User: The target is a PIN domain protein from the PVC group: MTYLDTSCLVKLYYPEPDSARVAGLVAGKTICYTQLHELEFQNALQLKVFLKGATPSQIAAANGLIQTDLLSGVLVAPAENWEEILAEAVKLSQNHTSRLGCRSIDILHCAAAAVVGAAEFMTGDTRQRQLAQAIGLNLISF

The starting design is a 69-residue minibinder: NYERYKEPIKYLKKFIKHFPGFSAMEFYKLAQLADFIKNDPDLSEEEKKKLYNKIKKLKDLAKEQEKKQ

Where does it sit on the target?

Reply: Two binder helices and the loop between them cover a mostly helical site. It includes the target helix running from S57 to S72 and the stretch around target L12, Y14 and P15. All the structures and shifts in binding discussed here come from computation, with nothing measured.

User: Binder F19, in the loop, rests against target Y14, P15 and Q58. For binding, is the F19T mutant an upgrade or a downgrade?

Reply: A predicted downgrade. The mutant cannot be placed reliably on the target, so its contacts are unknown. Threonine is probably too small and polar to replace the ring.

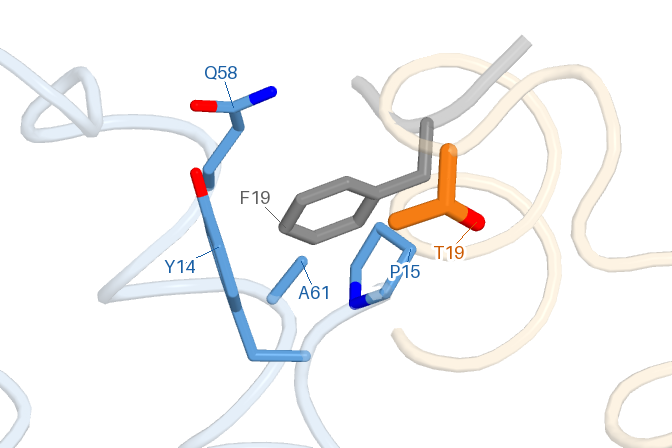
F19T near target Y14, P15 and Q58, with the old side chain gray, the new one orange and target residues blue. In every panel, a dashed line is a polar contact in that particular model; some don't hold up in repeat predictions, and the text doesn't count them.

User: F15, in the binder's first helix, touches target A61 and L65. Does F15N make this a better binder?

Reply: No, a worse one, by prediction. No trustworthy pose emerges, but a polar amide seems a poor match for those nonpolar side chains.

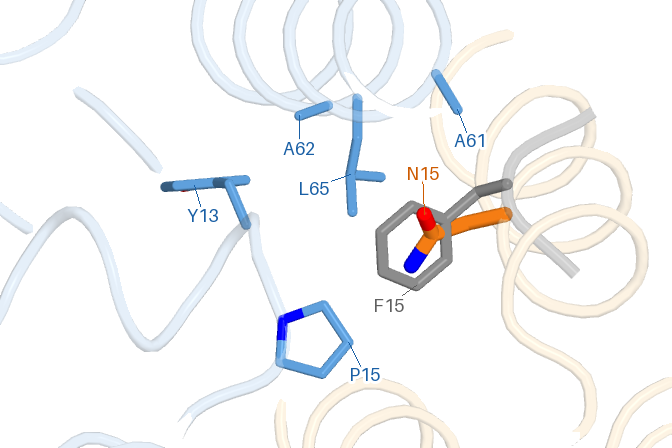
F15N beside target Y13, A61 and L65.

User: K29, in the binder's second helix, lies against target L65 and forms a salt bridge with target D69. Would K29T hurt how the binder sticks?

Reply: Yes, it's predicted to hurt. The pose is uncertain, though a short, neutral threonine would presumably give up the charge pairing.

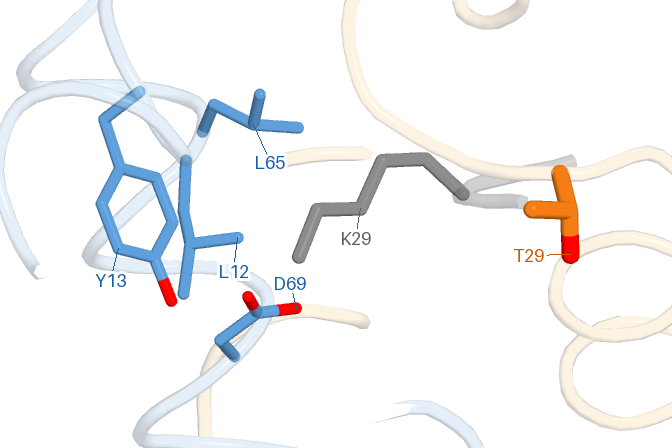
K29T laid onto the earlier design's pose, near target L65 and D69.

User: Binder M25, also in the second helix, contacts target L12. Is M25Y likely to be harmful to binding?

Reply: No, it is predicted to be beneficial. The tyrosine keeps that contact, hydrogen bonds to the backbone of target L12 and reaches target A23, while binder F22 picks up target E16. A ring with a polar tip probably suits a spot offering both nonpolar surface and accessible backbone. This mutant becomes the working design.

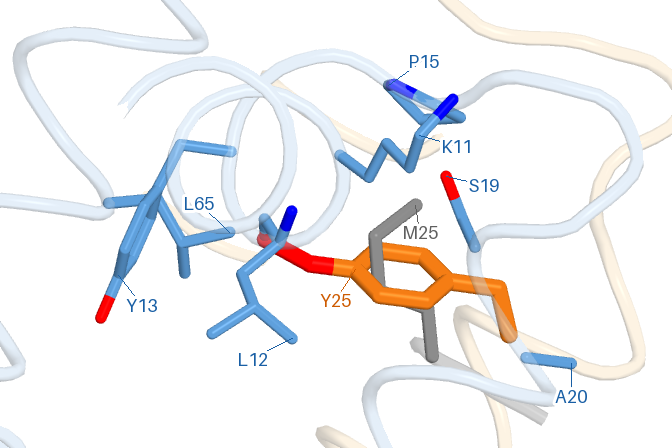
M25Y among target K11, L12, S19 and A20.

User: Binder Y28, a turn further along, only grazes target A23 in the working design. Is Y28S an upgrade or a downgrade?

Reply: A downgrade in predicted binding. Serine grazes the same residue, so the contacts don't explain the loss.

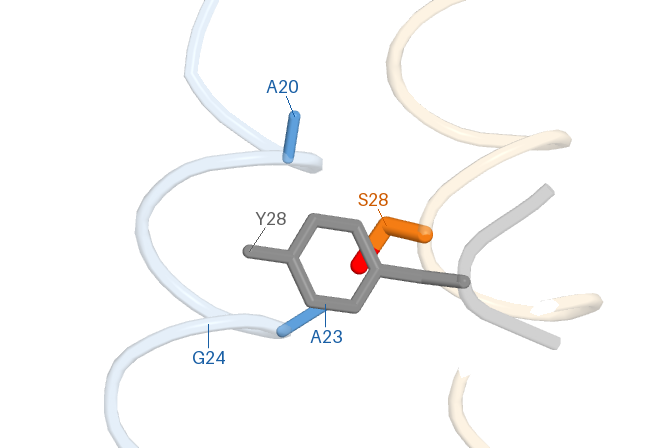
Y28S near target A20, A23 and G24.

User: Does Y28L, replacing that same lightly touching tyrosine, make a better binder?

Reply: No, it is expected to be worse, even though leucine settles against target A20 and A23. Tyrosine may offer something that both replacements lack, but these contacts don't reveal what.

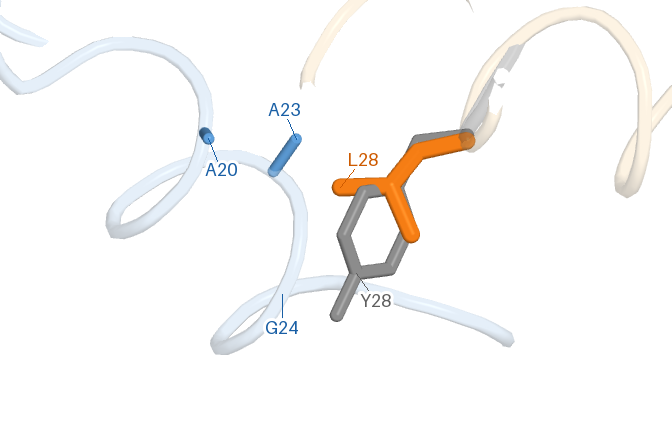
Y28L facing target A20, A23 and G24.

User: Would F19A, removing the binder's ring from target Y14, P15 and Q58, hurt binding?

Reply: Yes, it's predicted to hurt badly. There is no dependable pose, but a lone methyl group would likely leave most of that patch uncovered.

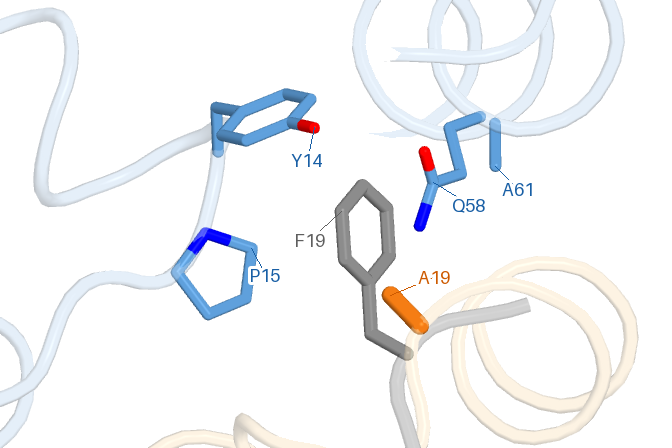
F19A laid onto the earlier design's pose, by target Y14, P15 and Q58.

User: Binder K14, in the first helix, just brushes target A60 and A61. Is K14I likely to be harmful?

Reply: Yes, the prediction is weaker binding. Isoleucine makes firmer contact with target A61, but binder K29 comes away from target L65. The local gain may cost a better fit elsewhere.

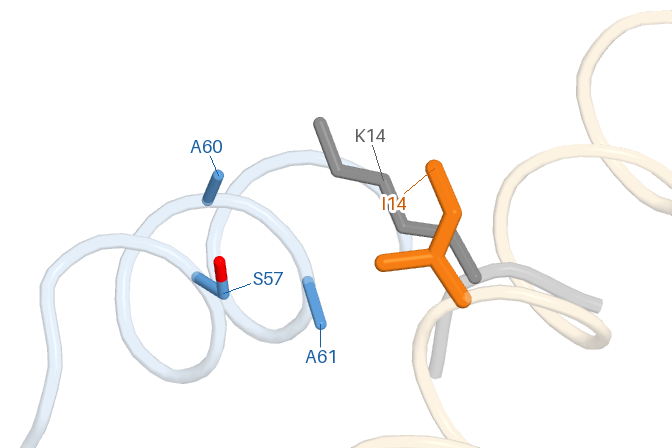
K14I beside target S57, A60 and A61.

User: F19I puts a different hydrophobic residue where the binder's ring meets target Y14, P15 and Q58. Upgrade or downgrade?

Reply: A large predicted downgrade, with the binder's placement unresolved. Being nonpolar is apparently not enough here, and a branched side chain may fit poorly where a flat ring lies well.

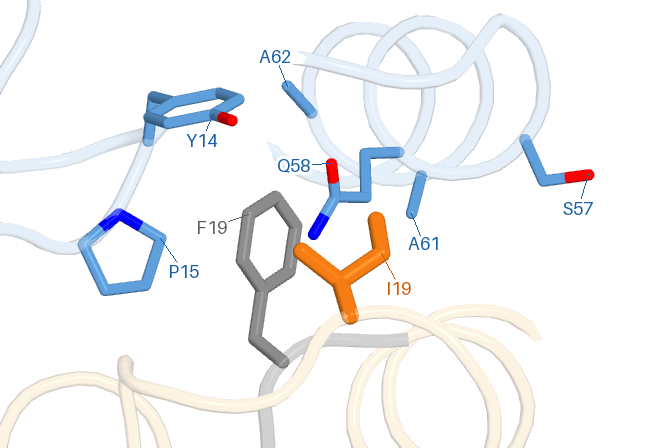
F19I laid onto the earlier design's pose, near target Y14, P15 and Q58.

User: Binder F22, in the loop, leans on target P15 and E16. Does F22E make a better binder?

Reply: No, a worse one in the predictions. Glutamate retains only target P15. Binder Y28 gains a hydrogen bond to the backbone of target A23, while binder F36 loses target S72. Trading a ring for a negative charge near the acidic target E16 is a plausible cause.

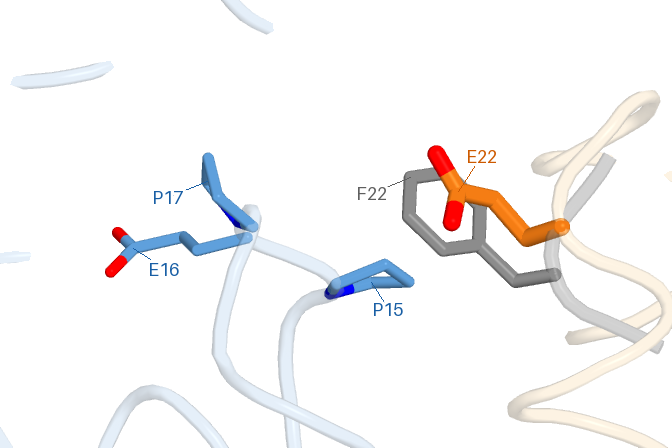
F22E next to target P15, E16 and P17.

User: F19Y keeps the binder's ring that sits on target Y14, P15 and Q58, and adds a hydroxyl. Would it hurt?

Reply: Yes, it's predicted to hurt a great deal, and the mutant has no reliable pose. The hydroxyl may lack room or a partner. With threonine, alanine and isoleucine also falling short, this spot seems to need both the shape and the nonpolar character of phenylalanine.

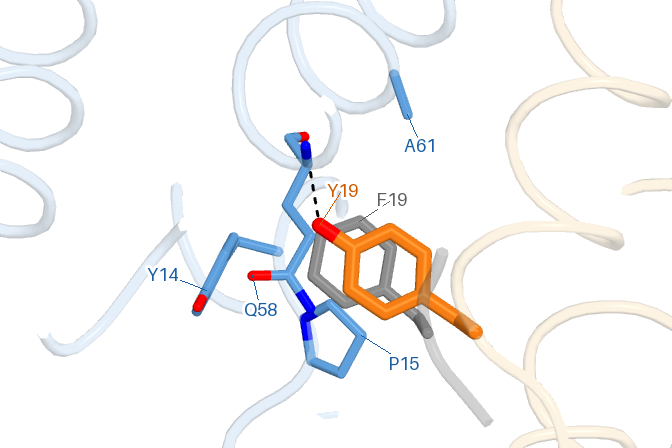
F19Y among target Y14, P15, Q58 and A61.

User: Binder P8, in the first helix, touches target T68. Is P8M likely to be harmful?

Reply: No, it is predicted to be strongly beneficial. Methionine spans target T68, L71 and S72. Binder E7, Y11 and H18 gain contacts with target L71, Q67 and A61 respectively, though binder F15 loses target A61. The longer side chain probably covers more surface, and removing proline may steady the helix. P8M joins M25Y in the working design.

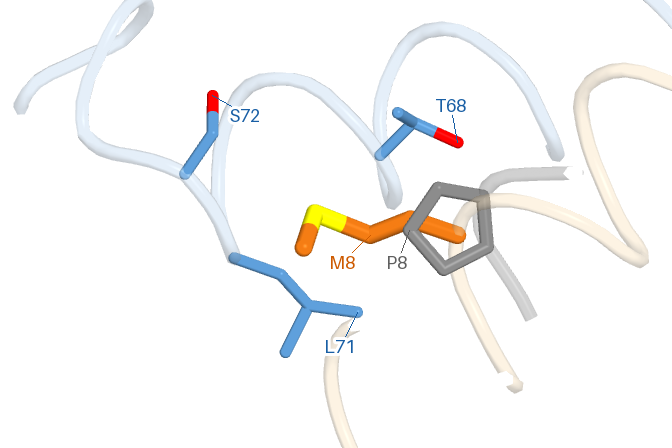
P8M alongside target T68, L71 and S72.

User: Binder Y11, on the same helix, now lies over target G64 and Q67. Is Y11L an upgrade or a downgrade?

Reply: Neither; it is modelled as a sideways move. Leucine keeps both contacts and adds target T68, while binder E7 loses target L71. These changes may cancel out, and the working design keeps tyrosine.

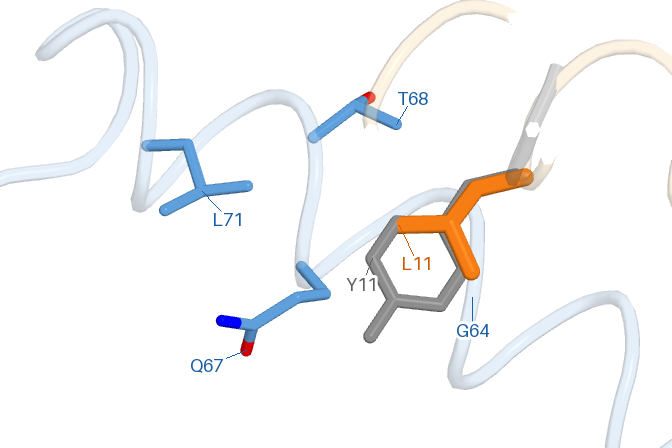
Y11L near target G64, Q67 and T68.

User: Binder H18, at the end of the first helix, contacts target S57, Q58 and A61. Does H18E make a better binder?

Reply: Yes, it is predicted to. Glutamate holds those contacts and adds a hydrogen bond to target S57, and binder F15 regains target A61. The carboxylate is likely a good acceptor for this polar start of the target helix. H18E is carried into the working design.

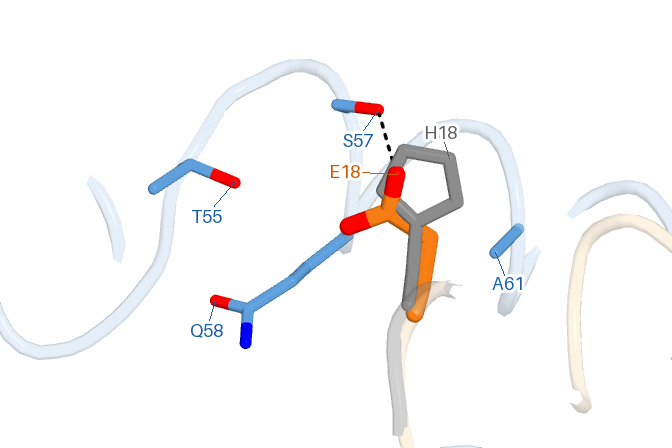
H18E beside target T55, S57, Q58 and A61.

User: Binder F22 now rests on target P15 and S19. Would F22W hurt how it sticks?

Reply: No, no real effect is expected. Tryptophan keeps both and also reaches target L12 and Y14. Since glutamate fares worse, a ring seems useful here, but enlarging it brings no evident benefit. Phenylalanine stays.

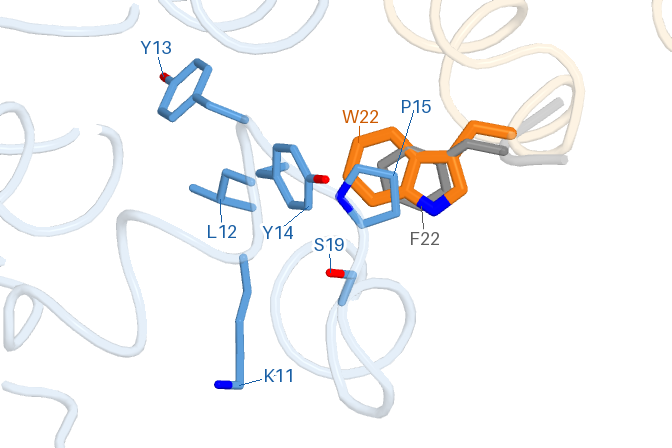
F22W among target L12, Y14, P15 and S19.

User: Binder F15 now nestles against target Y13, A61 and L65. Is F15M likely to be harmful?

Reply: Yes, very harmful to predicted binding. Methionine keeps target A61 and L65 but swaps Y13 for P15. Binder F22 shifts from target S19 to E16, and binder Y28 loses the hydrogen bond it makes to the target G28 backbone in the working design. Binder Y11 gains target T68, and binder E18 a backbone hydrogen bond with target Q58, without making up the difference. As asparagine also does worse, the rigid ring probably helps seat the whole interface.

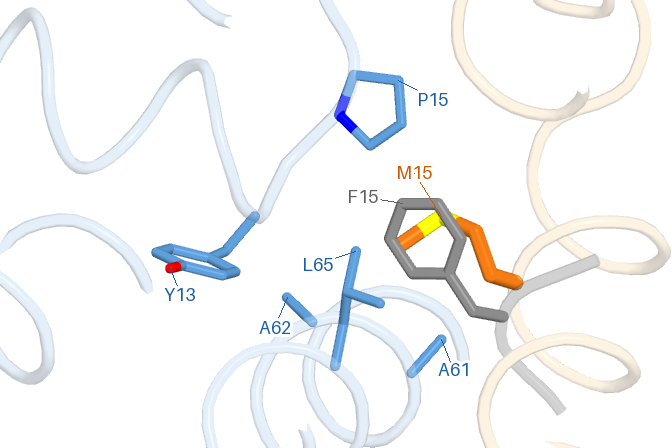
F15M near target Y13, P15, A61 and L65.

User: Binder F36, in the second helix, covers target S72 and V74. Is F36L an upgrade or a downgrade?

Reply: A computed downgrade. Leucine only skims target S72. Binder F15 moves from target Y13 to P15, binder F22 loses target S19, and binder Y28 loses its bond to target G28. Leucine is probably too short to hold this edge of the site.

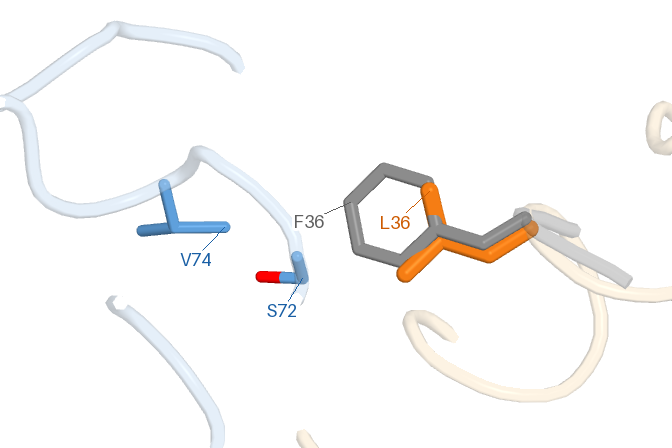
F36L beside target S72 and V74.

User: Which design comes out best overall?

Reply: The one with the mutations P8M/H18E/M25Y. It is predicted to bind far better than the start, and its interface is modelled with confidence.

Its sequence is: NYERYKEMIKYLKKFIKEFPGFSAYEFYKLAQLADFIKNDPDLSEEEKKKLYNKIKKLKDLAKEQEKKQ

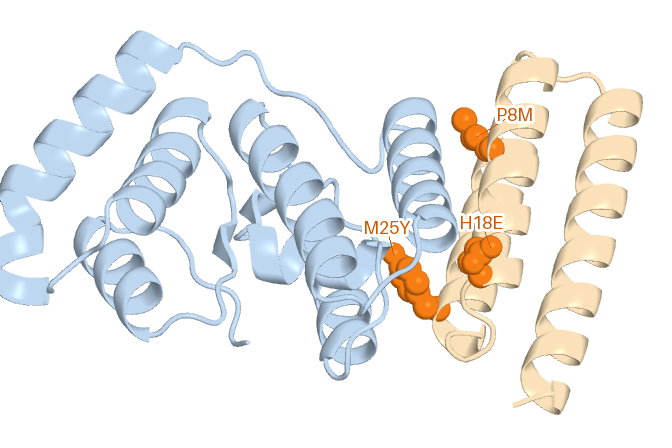
The whole final complex, with the target pale blue, the binder pale orange and the side chains changed by P8M/H18E/M25Y as orange spheres.

User: What does this target want from a binder?

Reply: The predictions favor phenylalanine at binder positions 15 and 19, the first against target Y13, A61 and L65, the second against target Y14, P15 and Q58. The steepest predicted losses come from replacing these, even with similar residues.

Around that core, they favor methionine at binder position 8 to reach target T68, L71 and S72, glutamate at 18 to hydrogen bond with target S57, and tyrosine at 25 against target L12 and A23. They also favor keeping binder Y28 near the target G28 backbone, binder K29 paired with target D69, and binder F36 over target S72 and V74.

Binder position 11 accepts tyrosine or leucine, and 22 accepts phenylalanine or tryptophan. The predictions argue against an acid at 22, isoleucine at 14, proline at 8, and the smaller side chains tried at 28, 29 and 36. Extra contact alone is a poor guide, since Y28L, K14I and F22W each add some locally without improving predicted binding.